Researcher: How does a binder grip a surface that mixes greasy side chains, acidic groups and exposed backbone? The first favor burial, while the others need polar partners to replace the water they lose. The target is a glutaredoxin-like domain from Psychrobacter, and the binder is a nanobody.

Target sequence: MHNNSIEVLRARVIAASPNLNTTENSNQWWLLGTSGCHLCDIAEQILAQFQSVQPITYQNVDIADFDEALMMDFATSIPVILTPSQRLNYPFSVMDLQQLLTS

Starting nanobody: QVQLVESGGGLVQPGGSLRLSCAASGRTFTFENAYWNAWFRQAPGQGLEAVATILVSLDRPYYADSVKGRFTISRDNSKNTLYLQMNSLRAEDTAVYYCAARDDSSPRDRYWGQGTLVTVSS

Computed backbone of the complex, before any changes:
């Protein structure tokens, strides 16, 4: 088991993702996945459904660029939503997304 | 119904080698078409640790730091079988090893074997 503090995980993702927008006004929700991932496409559909009722935005993060240690944290869990304070592994529903907002 | 069945565990001396096999049964599942294939292990009194993973869309193996350079995950698609070659075994590799995969045809389904015990002891 790794130290899973969200702050540490977000810092590692930033270091592995040079094109990720990290400004305060950018999307703070990250959808971790990769191209060719059918579950990641389903997660995008769930997020789109949630966006119809909540004004959230998110960024896609491609885990293909992660180093091996970071990849092992996410490979069997994608799609993963990583917020500033929480990690949500698939499967998830719009109700689970609502909980992310209120926590 | 899909079953994963591990074999190849046993008692081995430090520095030795073992090859674990995981045969998948059922016509609806193949490792080749899964989202991922993986080996996990659980040492006595410890949590479950991912050891080696193939993320199938990237077709690349990934390893825990503790086993990198010593273990190799591979797949034989004609036999629908996943392998873990374990070399240079150490006492700390002693664990029950589990084969696992996530199904392409039912994306909420994860499949696990029942486990095979590997004991590394002199």
């Amino acid at each position: 088991m790794h130290n899973n503090s969200i702050e540490v995980l977000r810092a590692r993702v930033i270091a592995a993702s040079p094109n990720l927008n990290t400004t305060e006004n950018s999307n703070q929700w990250w959808l971790l996945g990769t191209s060719g991932c059918h579950l990641c496409d389903i997660a995008e559909q769930i997020l789109a459904q949630f966006q119809s009722v909540q004004p959230i935005t998110y960024q896609n993060v491609d885990i293909a660029d992660f180093d091996e240690a970071l990849m092992m944290d996410f490979a069997t869990s994608i799609p993963v939503i990583l917020t500033p304070s929480q990690r949500l592994n698939y499967p998830f529903s719009v109700m689970d997304l609502q909980q992310l907002l209120t926590s | 119904q899909v079953q994963l069945v591990e074999s190849g565990g046993g008692l081995v001396q430090p520095g030795g080698s073992l090859r674990l096999s995981c045969a998948a049964s059922g016509r609806t599942f193949t490792f080749e078409n899964a989202y991922w294939n993986a080996w996990f292990r659980q040492a006595p009194g410890q949590g479950l640790e991912a050891v080696a993973t193939i993320l199938v869309s990237l077709d690349r193996p990934y390893y825990a730091d503790s086993v990198k350079g010593r273990f190799t995950i591979s797949r034989d698609n004609s036999k629908n079988t996943l392998y873990l070659q374990m070399n240079s075994l150490r006492a700390e590799d002693t664990a029950v090893y589990y084969c696992a995969a996530r199904d392409d045809s039912s994306p909420r389904d994860r499949y696990w074997g029942q486990g095979t015990l590997v004991t590394v002891s002199s």

Modeller: Every structure and binding outcome discussed here is computed, not measured. Each step modifies the incumbent, the best design so far. Numbering is sequential along each chain, not an antibody scheme, and the CDRs are the nanobody's binding loops.

Researcher: What happens with W to Q at position 36 in CDR1, together with R to Y at position 110 in CDR3?

Modeller: The pair is predicted to bind more weakly. W36 lies against target T76 and hydrogen-bonds to its backbone, while R110 only grazes target T76 and Y90. The variant cannot be placed reliably. Losing the indole ring may matter, but the two effects are not separated.

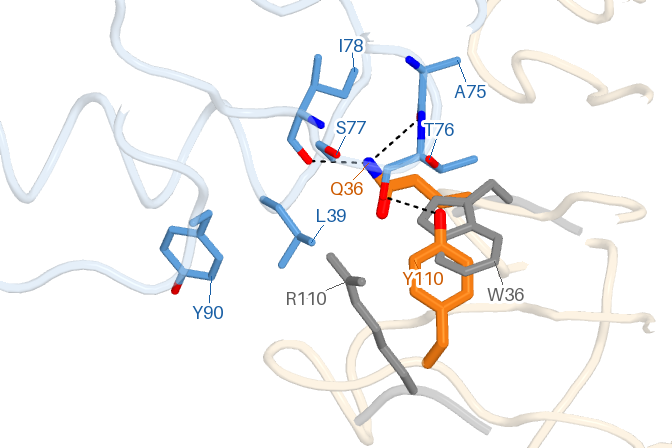
W to Q at position 36 and R to Y at position 110 near target T76 and Y90, with old side chains gray, new ones orange and target residues blue. Here and below, any dashes link polar atoms that lie close in one sampled model; a bond that most other predictions lack is treated as absent in the text.

Researcher: And L to D at position 58, in CDR2?

Modeller: Predicted affinity is far lower. Leucine rests on target A64, and the aspartate variant has no dependable bound structure. A carboxylate is probably a poor partner for alanine's methyl group.

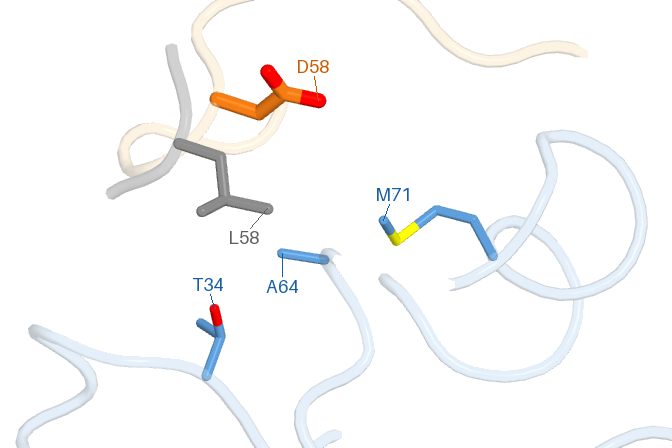
L to D at position 58, with target T34, A64 and M71.

Researcher: Next door, what about S to N at position 57?

Modeller: It is predicted to be neutral, so serine stays. Serine skims target T34, S35 and G36, whereas asparagine hydrogen-bonds to the S35 backbone. That bond may only repay the cost of stripping water from the amide.

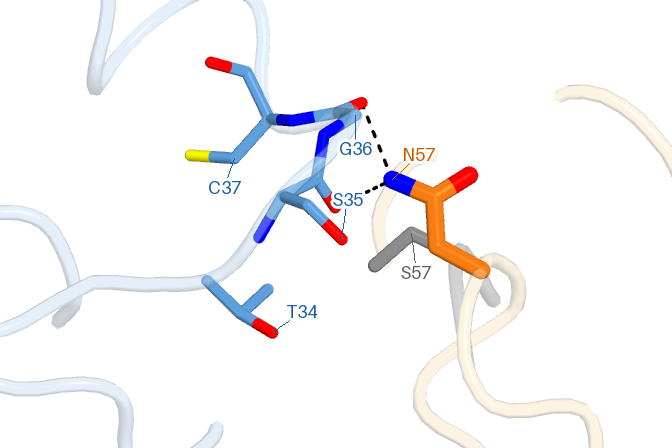
S to N at position 57, beside target T34, S35 and G36.

Researcher: How does Y to W at position 35, in CDR1, fare?

Modeller: It ranks about the same and is not kept. Tyrosine touches target L39; tryptophan instead covers target T34, G36, C37 and I78, and binder L55 reaches target A75. A broader footprint need not rank better.

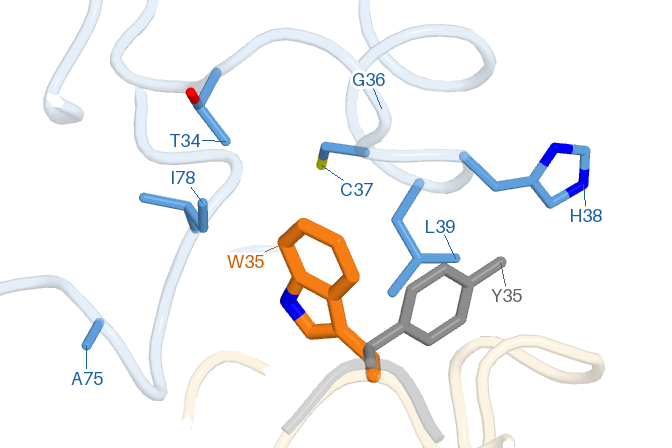
Y to W at position 35, among target T34, C37, L39 and I78.

Researcher: What about L to V at position 58?

Modeller: That is expected to hurt. Where leucine meets target A64, the valine variant yields no trustworthy geometry. Valine is nonpolar but shorter, which suggests that reach or shape matters alongside hydrophobicity.

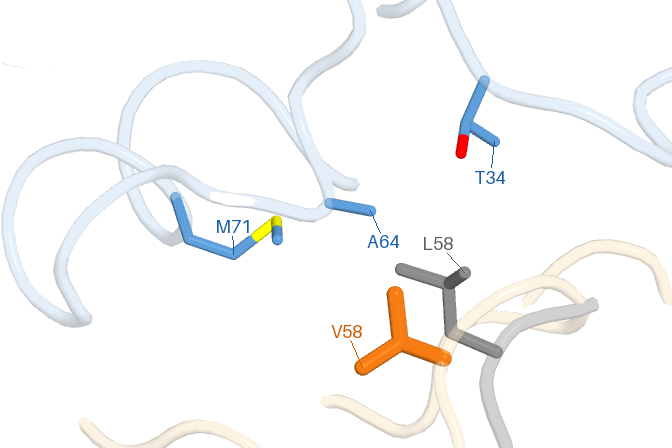
L to V at position 58, with target T34, A64 and M71.

Researcher: And Y to I at position 35?

Modeller: This variant is predicted to bind more tightly and becomes the incumbent. Isoleucine keeps target L39 and adds C37. Binder L55 now meets target I63 and M71, and binder S57 hydrogen-bonds to the backbone of target S35. A compact aliphatic group may let neighboring residues settle better than either aromatic does.

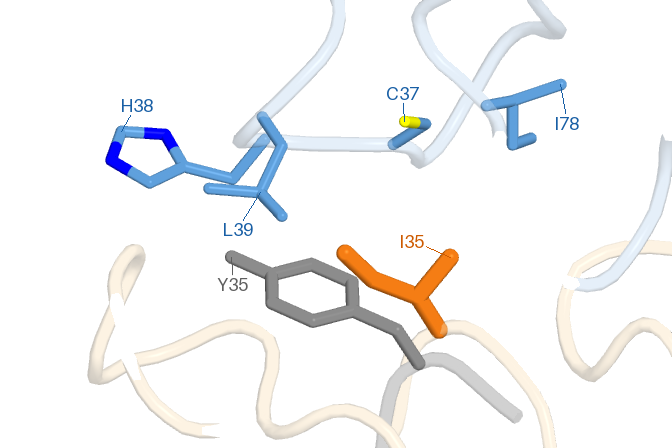
Y to I at position 35, with target C37, L39 and I78.

Researcher: In CDR3, what does R to Q at position 102 do?

Modeller: Predicted affinity is higher, and glutamine is carried forward. Both residues contact target L39, while binder D104 gains a contact with target C37. An uncharged side chain may be easier to accommodate beside leucine.

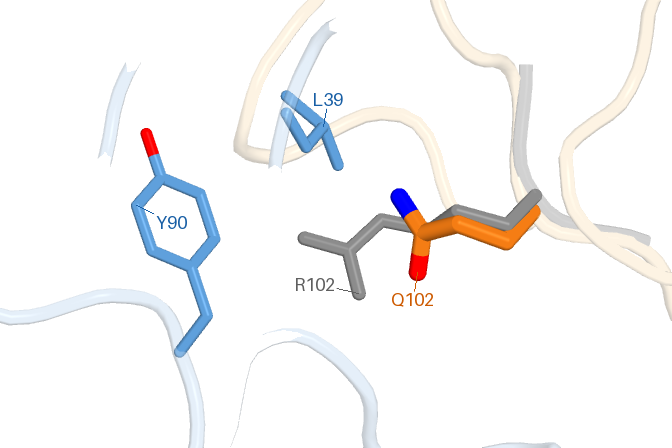
R to Q at position 102, near target L39 and Y90.

Researcher: Take T to Y at position 53, in CDR2.

Modeller: It ranks far worse. Threonine lightly brushes target M72, A75 and T76, and with tyrosine no convincing complex emerges. The ring probably needs more room than this spot offers.

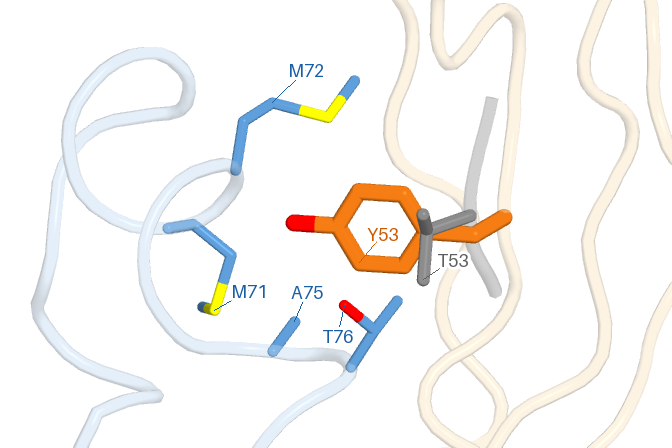
T to Y at position 53, facing target M72, A75 and T76.

Researcher: What about S to D at position 57 with R to F at position 110?

Modeller: Together they are predicted to be strongly deleterious. In the incumbent, S57 and R110 hydrogen-bond to the backbone of target S35 and T76, respectively. The variant's placement is uncertain. Neither new side chain normally donates a hydrogen bond, a plausible cause, though neither can be blamed individually.

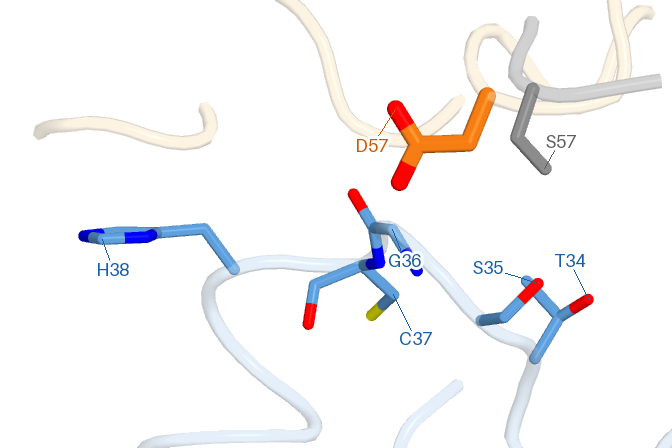
S to D at position 57, beside target S35, G36 and C37.

Researcher: And R to Y at position 108, in CDR3?

Modeller: Predicted affinity is essentially unchanged, so the incumbent stands. Arginine has no persistent partner at this stage, while tyrosine reaches target P91. Binder P107 gains target L39 but binder D104 loses its packing against target C37, so the changes may cancel.

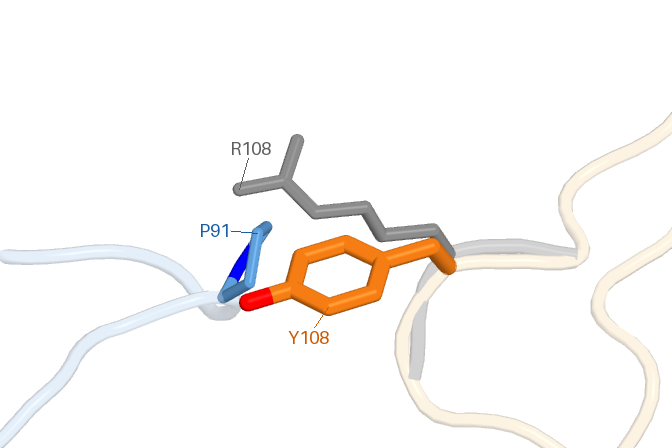
R to Y at position 108, with target P91.

Researcher: How about Y to H at position 62, in CDR2?

Modeller: It ranks level with the incumbent and is set aside. Either ring sits against target E68, M71 and M72. Binder T53 gains target M72 and binder R60 bonds to the backbone of target A64, but binder D104 again stops leaning on target C37.

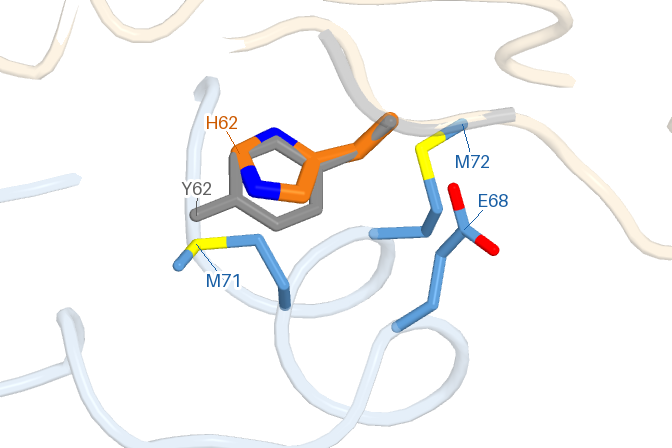
Y to H at position 62, against target E68, M71 and M72.

Researcher: Within CDR3, what of D to S at position 104 plus R to I at position 110?

Modeller: The variant is predicted to bind much more weakly. D104 touches target C37 and H38 and hydrogen-bonds to the backbone of H38 and L39, while R110 bonds to that of target T76. No reliable arrangement is found for the replacements. Disrupting either backbone anchor could account for this.

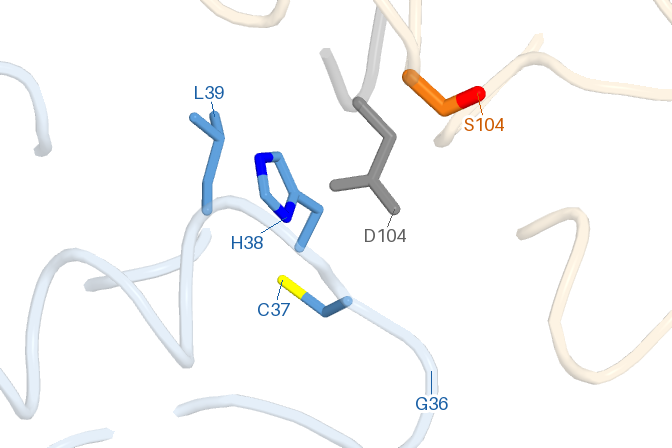
D to S at position 104, near target C37, H38 and L39.

Researcher: In CDR2, what of L to I at position 55 plus P to A at position 61?

Modeller: This step is expected to help, and both substitutions enter the incumbent. L55 contacts target T34, I63 and M71, whereas I55 contacts A75. Position 61 only grazes target E68 either way. The contacts do not explain the gain, and neither substitution can take sole credit.

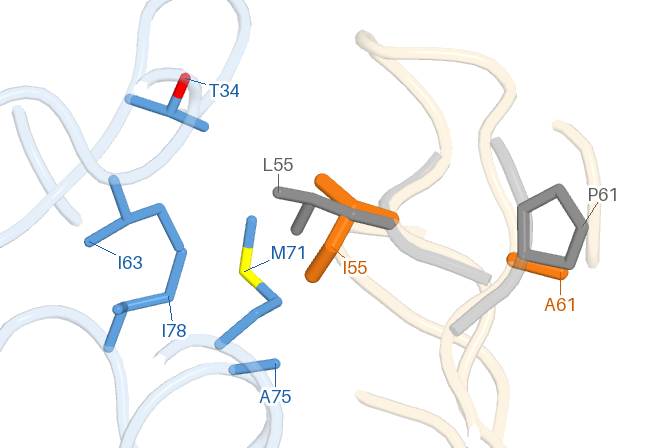
L to I at position 55 and P to A at position 61, with target T34, I63, M71 and A75.

Researcher: What follows from I to Y at position 35 with R to Y at position 110?

Modeller: Predicted affinity is much lower. Y35 keeps target C37 and I78 but loses L39. Y110 gives up the backbone bond to target T76 and finds no lasting partner. Binder D104 loses its bond to target L39, and binder R108 leaves target L39 and I42, although binder P107 gains L39. The disturbance is widespread and cannot be assigned to one substitution.

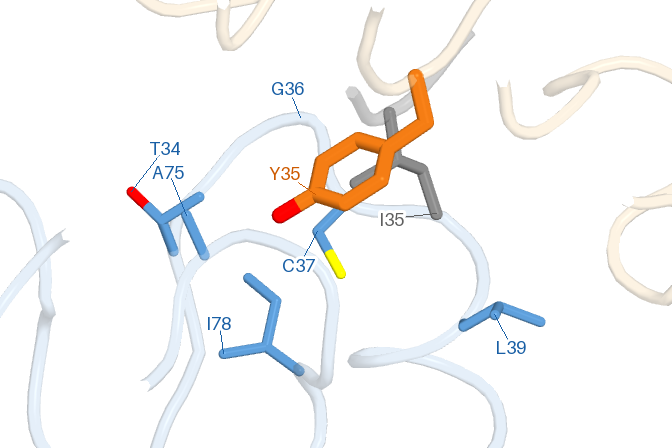
I to Y at position 35, among target C37, L39 and I78.

Researcher: And Y to S at position 62?

Modeller: It ranks better, making this the incumbent. Serine retains tyrosine's contacts with target E68, M71 and M72. Binder T53 gains target M72 and A75, and binder I55 gains target I63. Since histidine is neutral in an earlier background, removing the ring altogether may be what lets CDR2 sit more snugly.

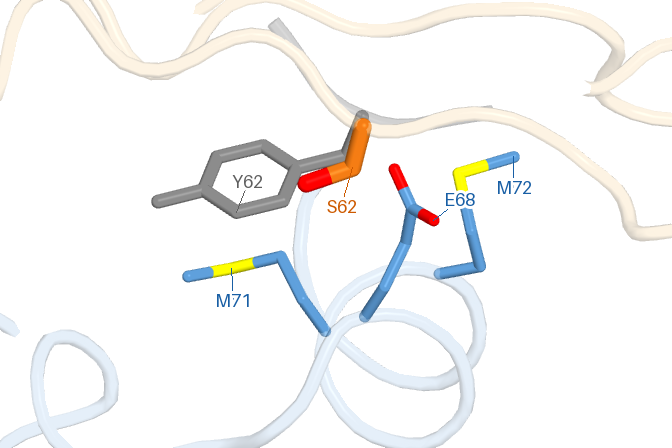
Y to S at position 62, against target E68, M71 and M72.

Researcher: What does R to G at position 108 do?

Modeller: It is expected to make little difference, and arginine stays. R108 now lies along target L39 and I42; glycine scarcely reaches L39, and binder Q102 loses its contact there. Those contacts apparently contribute little on balance.

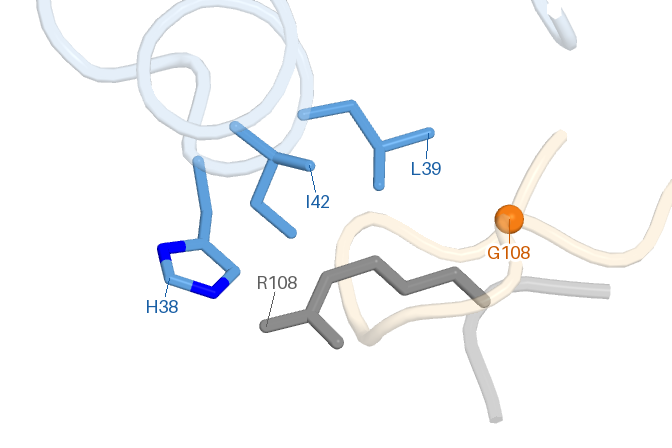
R to G at position 108, near target H38, L39 and I42.

Researcher: Consider I to M at position 55 with D to T at position 104.

Modeller: The combination ranks far worse. Methionine keeps target A75 and trades I63 for I78. Threonine touches target H38 but lacks aspartate's backbone bonds and C37 contact. Binder I35 loses target C37 and I78, and binder T53 loses target A75, though binder L58 gains target T34. The missing bonds are a likely factor, but methionine may contribute.

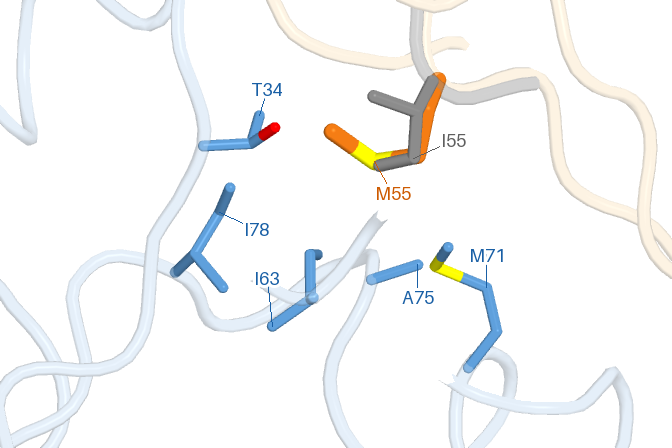
I to M at position 55, with target I63, A75 and I78.

Researcher: And D to W at position 104?

Modeller: It is predicted to be deleterious. Tryptophan keeps target H38 but loses C37 and the backbone bonds to H38 and L39. Binder I35, I55 and R108 also lose target I78, I63 and I42, respectively. Target H38 and L39 lie at the start of a helix, where free backbone NH groups probably suit a small carboxylate better than an indole.

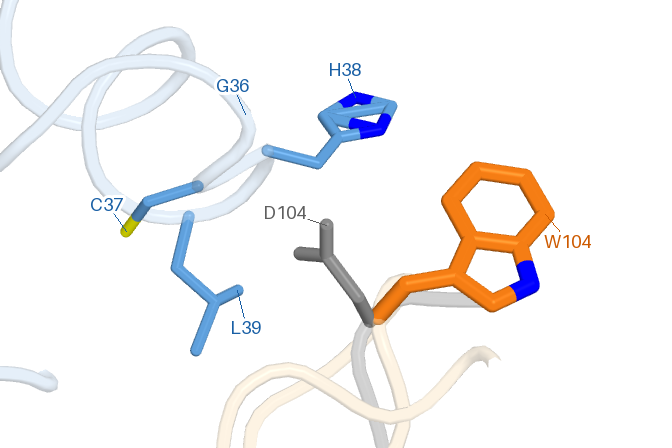
D to W at position 104, beside target C37, H38 and L39.

Researcher: Which design is best overall?

Modeller: The one carrying Y to I at position 35, L to I at position 55, P to A at position 61, Y to S at position 62 and R to Q at position 102. It ranks far better than the start, and its interface is predicted with confidence.

Final nanobody: QVQLVESGGGLVQPGGSLRLSCAASGRTFTFENAIWNAWFRQAPGQGLEAVATIIVSLDRASYADSVKGRFTISRDNSKNTLYLQMNSLRAEDTAVYYCAAQDDSSPRDRYWGQGTLVTVSS

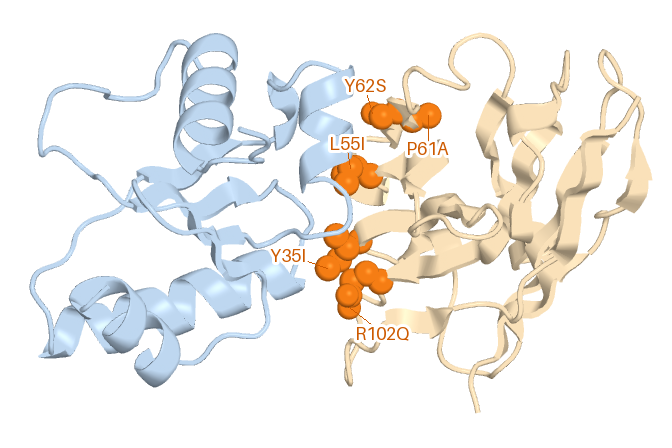
The whole final complex, with the target pale blue, the binder pale orange and side chains that differ from the start as orange spheres.

Researcher: So what does this target want from a binder?

Modeller: The predictions favor well-fitted aliphatic side chains on its nonpolar patches: binder I35 against target C37, L39 and I78, and binder L58 against target A64. Binder I55 meets target I63 and A75, though its support comes only jointly with binder A61. They also favor a small serine at binder position 62, by the target's methionines, and uncharged glutamine at 102.

For exposed target backbone, they favor polar partners, most clearly binder D104 at target H38 and L39. Binder S57, R60 and R110 also bond to backbone. Every variant replacing R110 ranks worse, though each carries another substitution. From the framework, binder K68 forms a salt bridge with target E68, a contact no step tests.

The predictions argue against a bulky ring at binder position 53 or 104, aspartate or valine at 58, and aromatics in place of isoleucine at 35, while position 108 is tolerant. Overall, they favor close fit and satisfied backbone groups over sheer side-chain size.